Mutating a minibinder against a Campylobacterales globin

The target was a globin domain-containing protein from Campylobacterales, possibly just one domain of it.

Target sequence: MNEETKAIIKSTAPIIKEHGEAITTAMYKRMFEKYPEAKELFKNAEPDQYKKLANMVYAYAANIDNLDALQSGIDKVAHIHVNVNILPEHYPWVGESLIGAIKEVLGEAATPEILNAWEEAYDFLAKVFIAREEEIYAEQ

Starting 64-residue minibinder: DEDFEDLEDLEDLNSPEGLRFFAAYFLYLDTIIFFSDDDDEVKEAERRLKKFAKIFRKVRKRSQ

All structures and effects of mutations came from computation, not from experiment.

The starting binder had three helices and met the target mainly through helix 2. There, Phe21, Tyr25 and Tyr28 lay along the target's Met31 to Gln49 stretch, Phe26 and Leu27 met target Val94, and Asp30 hydrogen-bonded to target His81. Helix 1 and the following loop rested on target Leu41 and Tyr35, while helix 3 ran past target Lys76, Ile80, Val84 and Trp93. Below, residues belong to the binder unless labelled as the target's.

Round 1. Valine in place of Ala24 and methionine in place of Arg57 were together predicted to be neutral. On helix 2, valine touched target Met27 and Tyr28, just as alanine had. On helix 3, methionine gave up arginine's hydrogen bond to the backbone of target Asn85 and only grazed target His90. The starting design was retained.

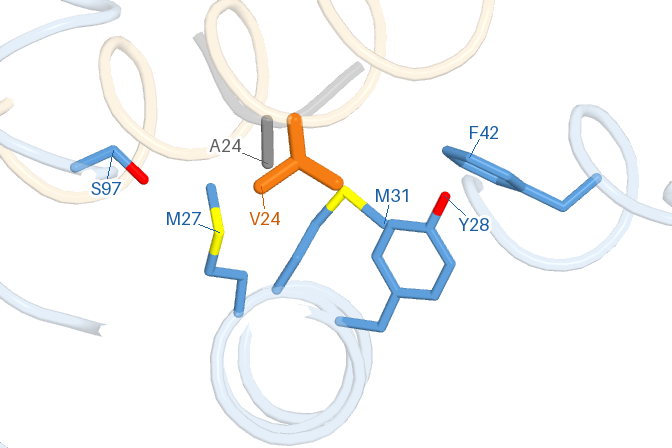
Valine (orange) in place of Ala24 (gray), with target residues in blue, including Met27, Tyr28 and Met31. Throughout, dashed lines are the polar contacts of just the one model drawn; the discussion ignores those that don't recur across predictions.

Round 2. Leucine in place of Asp12 and tryptophan in place of Asp30 lowered predicted affinity and were dropped. Asp12, in the loop, had lain against target Tyr35, and Asp30 had hydrogen-bonded to target His81. The variant could not be placed reliably, so crowding by the bulky tryptophan was only a possible explanation.

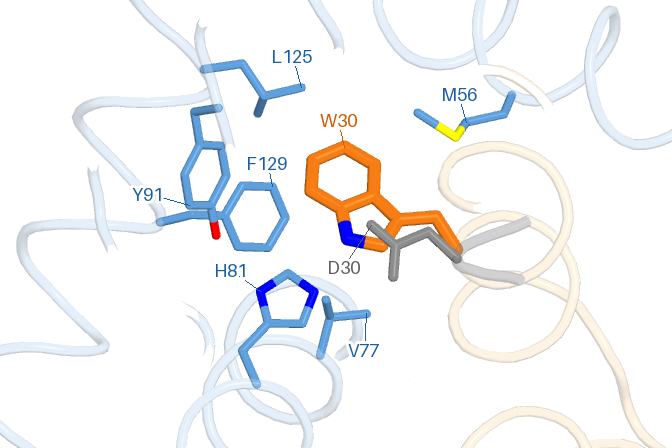
Tryptophan in place of Asp30, with target residues including Met56, Val77 and His81.

Round 3. With serine in place of Tyr25 and aspartate in place of Glu46, the modelled interaction got weaker. Tyr25 had covered target Leu41 and Phe42, while Glu46 on helix 3 had touched target Ile80 and hydrogen-bonded to target Asn83. The shorter side chains may have fallen short of these partners, but the binding geometry was uncertain. Neither was kept.

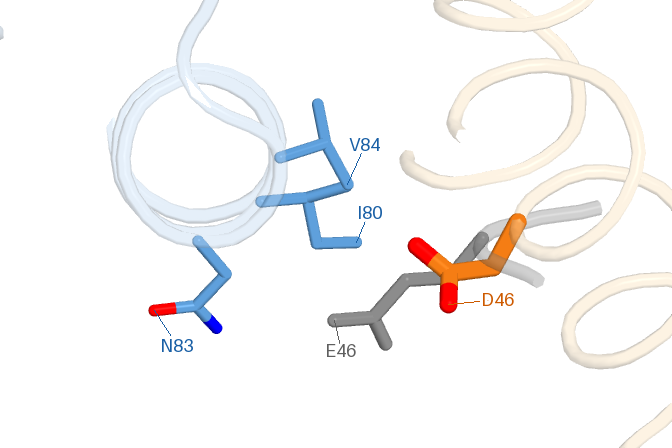
Aspartate in place of Glu46, overlaid on the earlier design's pose beside target Ile80, Asn83 and Val84.

Round 4. Asparagine in place of Asp30 and isoleucine in place of Thr31 were expected to reduce affinity, so the starting design stood. These helix 2 mutations removed a charge beside target His81 and added bulk beside target Lys52 and Leu53. Either could have hurt, and no dependable model of the complex emerged to separate them.

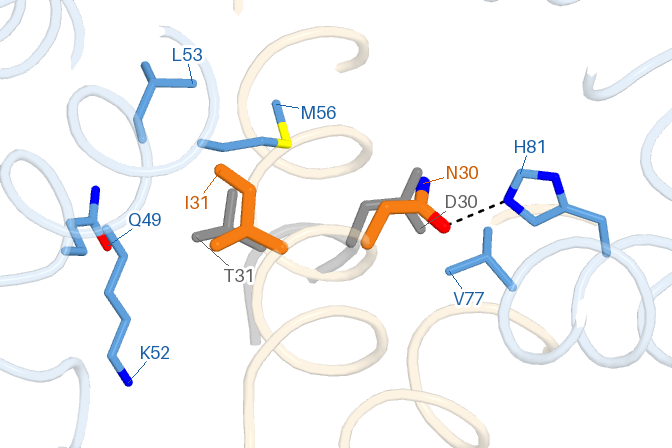
Isoleucine in place of Thr31 and asparagine in place of Asp30, with target residues including Lys52, Leu53 and His81.

Round 5. Lysine in place of Asp6 and lysine in place of Leu19 gave much higher predicted affinity, making this the best design so far. Position 6 on helix 1 had no stable partner before or after, and Lys19 on helix 2 lay against target Trp93 as leucine had. Elsewhere, Phe22 gained target His90 and Trp93, and Asp3 reached target Glu40, though other contacts lapsed. Added positive charge may have helped this acidic binder settle, but the contacts did not explain so large a gain.

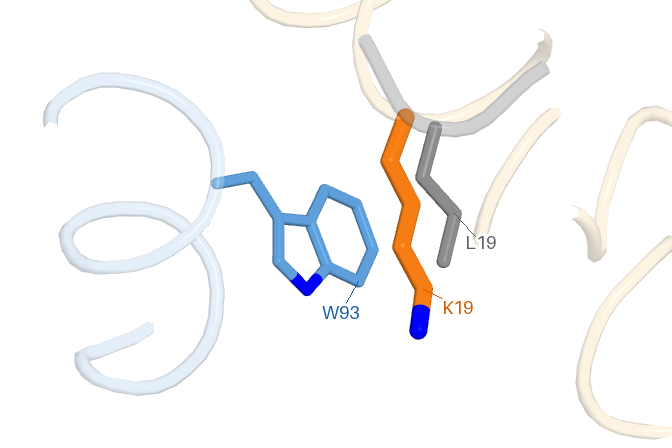
Lysine in place of Leu19, beside target Trp93.

Round 6. Glutamate in place of Asp3 and methionine in place of Phe26 were predicted to be beneficial, and both were carried forward. On helix 1, the longer glutamate kept target Glu40 and Leu41 and added a salt bridge to target Lys43. Met26 on helix 2 held target Ile86 and Val94 but left target His81, and Phe22 now also reached target Ile86. The salt bridge, methionine's flexibility or both may have helped.

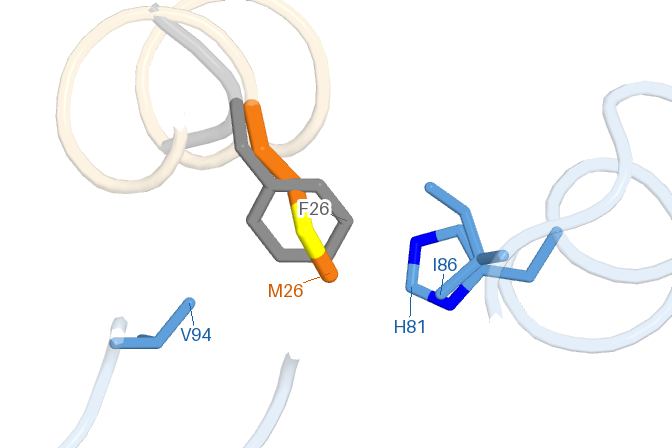
Methionine in place of Phe26, with target His81, Ile86 and Val94.

Round 7. Phenylalanine in place of Tyr25 and lysine in place of Leu49 made the modelled interaction far weaker and were discarded. The first removed only a hydroxyl near target Leu41 and Phe42. The second put a charge where helix 3 had met target Val84. Burying a charge is costly, but without a trustworthy placement the cause stayed open.

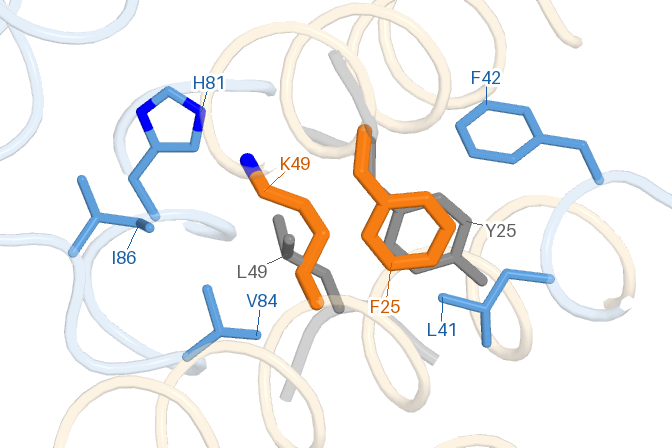
Phenylalanine in place of Tyr25 and lysine in place of Leu49, with target residues including Leu41, Phe42 and Val84.

Round 8. With isoleucine in place of Phe21 and valine in place of Leu27, predicted affinity was much lower. Ile21 kept target Met31, Tyr35 and Ala38 but lost target Leu41. Val27 kept target Leu53 and Val94 but lost target Met27. These smaller, beta-branched residues probably filled the nonpolar surface around helix 2 less well, and the pair was set aside.

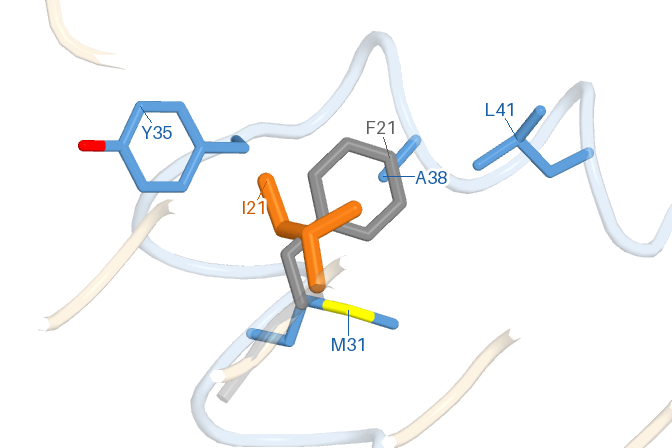
Isoleucine in place of Phe21, with target Met31, Tyr35, Ala38 and Leu41.

Round 9. Valine in place of Ala23 and phenylalanine in place of Met26 were expected to reduce affinity sharply and were not adopted. Val23 touched target Trp93 and Ser97 as well as target Val94, and the restored phenylalanine regained target His81. However, Phe22 lost target Ile86 and Leu27 lost target Met27. Extra bulk on helix 2 may have won local contacts at its neighbours' expense.

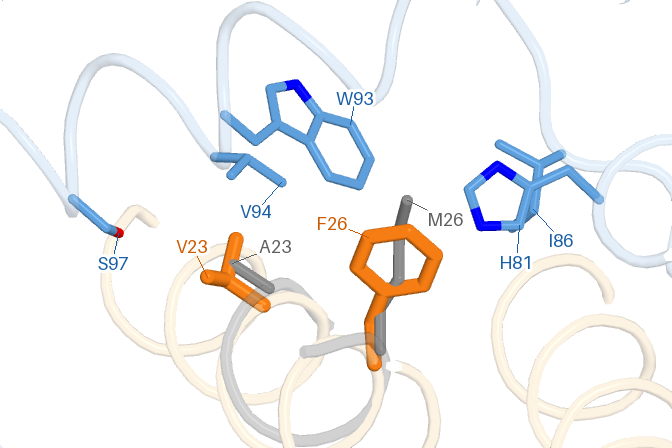
Phenylalanine in place of Met26 and valine in place of Ala23, with target residues including His81, Trp93 and Val94.

Round 10. Alanine in place of Thr31 and valine in place of Ala53 strengthened the modelled interaction and joined the best design so far. Ala31 gave up a hydrogen bond to target Gln49 but kept target Lys52, Leu53 and Met56. On helix 3, where alanine had only brushed target Val84, valine rested on target Asn85. Salt bridges also formed from Asp12 to target Lys34 and from Glu41 to target Lys52, suggesting a better overall seating.

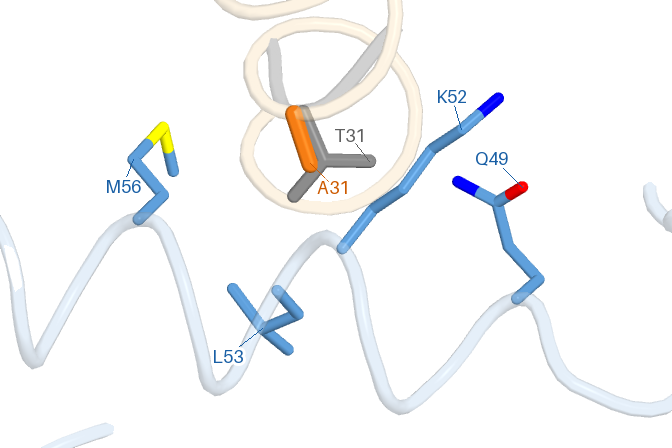
Alanine in place of Thr31, with target Gln49, Lys52, Leu53 and Met56.

Round 11. Valine in place of Glu11 and tryptophan in place of Lys50 were predicted to be strongly deleterious and were rejected. Loop position 11 lost its faint contact with target Tyr35, and position 50 on helix 3 lost target Val84. Neither new side chain found a lasting partner, and the binder sat differently, perhaps because the earlier arrangement could not accommodate tryptophan.

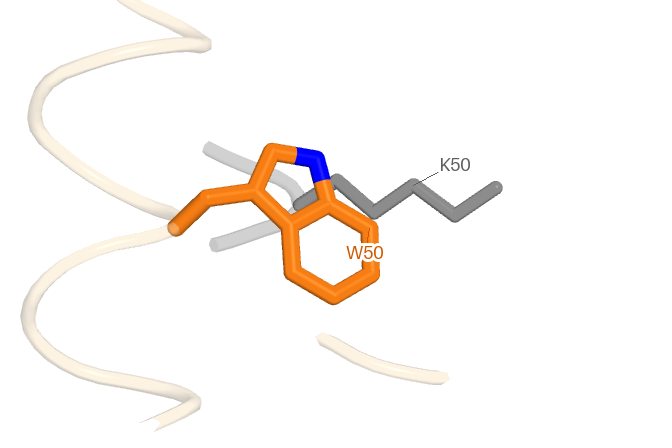
Tryptophan in place of Lys50, with the old binder overlaid on the new pose and no target residue near enough to draw.

Round 12. Aspartate in place of Glu2 and valine in place of Phe35 were expected to enhance affinity, and both were kept. Position 2 on helix 1 had no consistent target contact in either form. Val35 on helix 2 retained target Lys52 and Met56 but left target Asn55. Ala23 gained target Trp93, while the Asp12 salt bridge and some other contacts disappeared. Removing the ring may have eased the fit, though the contacts offered no clear reason.

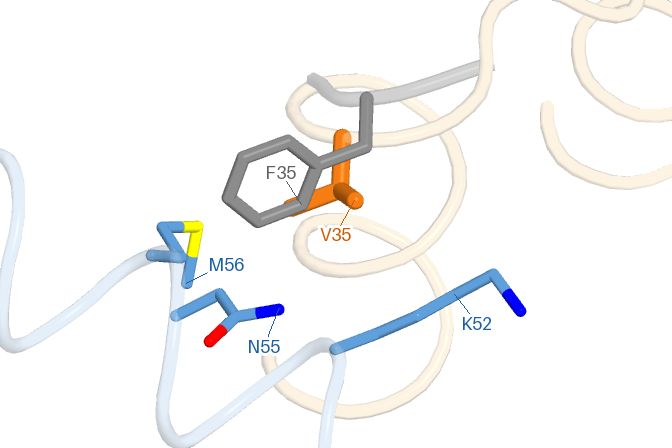
Valine in place of Phe35, with target Lys52, Asn55 and Met56.

Round 13. With leucine in place of Phe34 and tryptophan in place of Phe56, predicted affinity fell, so neither went forward. Phe34 on helix 2 had nestled among target Met56, Ala59, Tyr60, Gly73 and Val77, and leucine no longer reached the alanine. Trp56 on helix 3 still met target Trp93, but Ser15 lost its hydrogen bond to target Tyr35. Poorer filling of the pocket may have outweighed a new salt bridge from Arg60 to target Glu89.

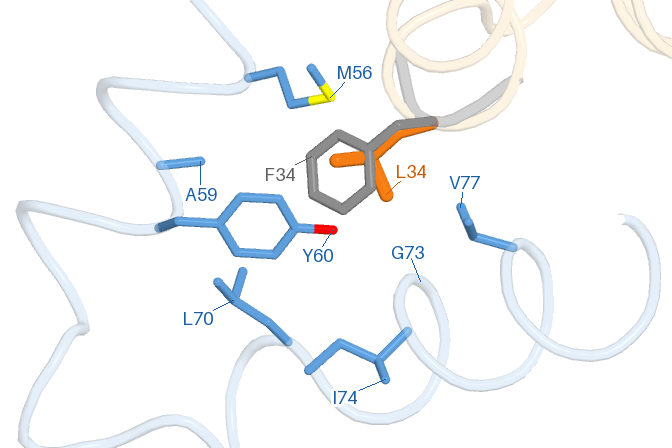
Leucine in place of Phe34, with target residues including Met56, Ala59, Tyr60 and Val77.

Round 14. Glutamate in place of Lys6 and glutamine in place of Arg20 left predicted affinity about the same and were not retained. Position 6 traded a glancing contact with target Glu40 for a closer one with target Glu37. On helix 2, Arg20 had pressed against the similarly charged target Arg30, whereas glutamine just skimmed target Ser97. Any relief from repulsion may have been offset by lost packing.

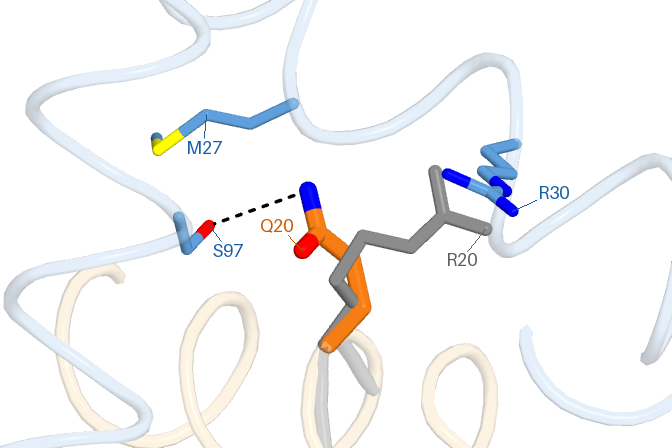
Glutamine in place of Arg20, with target Met27, Arg30 and Ser97.

Round 15. Valine in place of Tyr25 and glutamate in place of Ala31 weakened the modelled interaction and were dropped. Val25 kept target Phe42 but lost target Leu41. Glu31 added target Met56, while Asp30 and Val35 lost that residue and Phe34 lost target Ala59. As in earlier rounds, shrinking position 25 or enlarging position 31 may have disturbed the fit of helix 2.

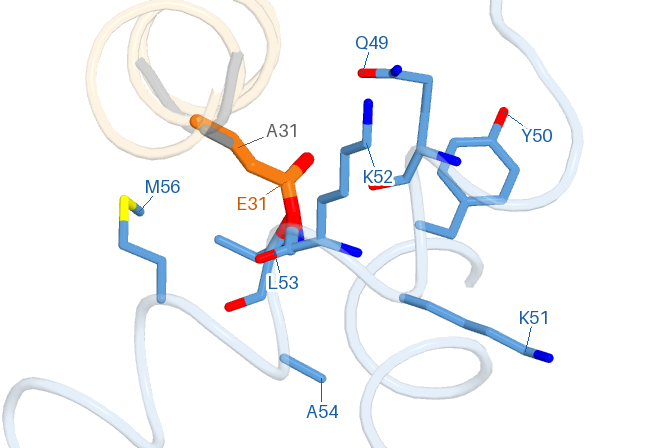
Glutamate in place of Ala31, with target residues including Lys52, Leu53 and Met56.

Round 16. Alanine in place of Lys19 and leucine in place of Val42 were predicted to be neutral, leaving the best design so far unchanged. Ala19 still touched target Trp93, and Leu42 on helix 3 still touched target Lys76. The backbones of Phe34 and Ser36 gained hydrogen bonds to that lysine, while Ser15 lost its bond to target Tyr35. Lys19 thus seemed dispensable, at least alongside Leu42.

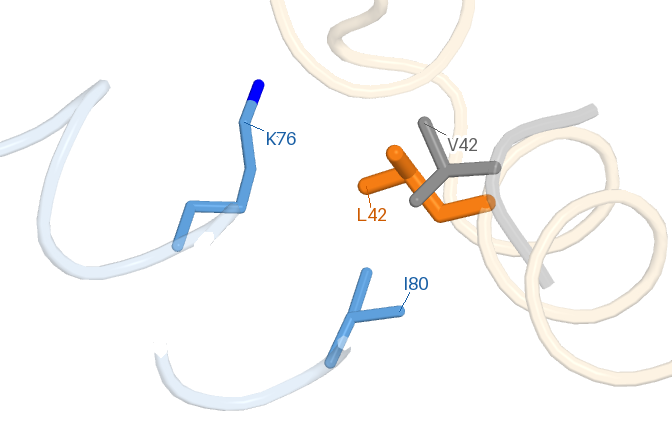
Leucine in place of Val42, with target Lys76 and Ile80.

The best design overall came from round 12, with far higher predicted affinity than the start and a confidently modelled interface. It carried Asp2, Glu3, Lys6, Lys19, Met26, Ala31, Val35 and Val53, accumulated in rounds 5, 6, 10 and 12.

Final sequence: DDEFEKLEDLEDLNSPEGKRFFAAYMLYLDAIIFVSDDDDEVKEAERRLKKFVKIFRKVRKRSQ

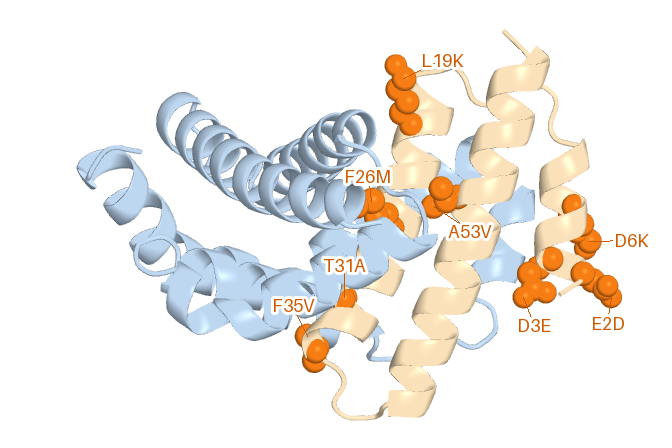
The whole final complex, with the target pale blue, the binder pale orange and side chains that differ from the start as orange spheres.

Because mutations came in pairs, preferences at single positions remained inferences. The predictions favored a largely nonpolar helix 2 at the heart of the interface. Its large side chains were Phe21 and Tyr25 around target Leu41, Leu27 against target Met27, Leu53 and Val94, and Phe34 in the pocket by target Ala59 and Tyr60. Between them, they favored alanine at 23 and 31, flexible methionine at 26, compact valine at 35 and aspartate at 30 to bond with target His81. On the flanks, the preferred design set Glu3 by target Glu40 and Leu41, and Glu46, Leu49, Lys50 and Val53 along target Ile80 to Asn85. Positions 6, 19, 20, 24, 42 and 57 appeared more tolerant.

The predictions argued against trimming the large helix 2 side chains, adding bulk at 23, 26, 30, 31 or 50, or putting a charge at 49. Across this surface, they favored side chains sized to their sites over those that simply touched more of the target.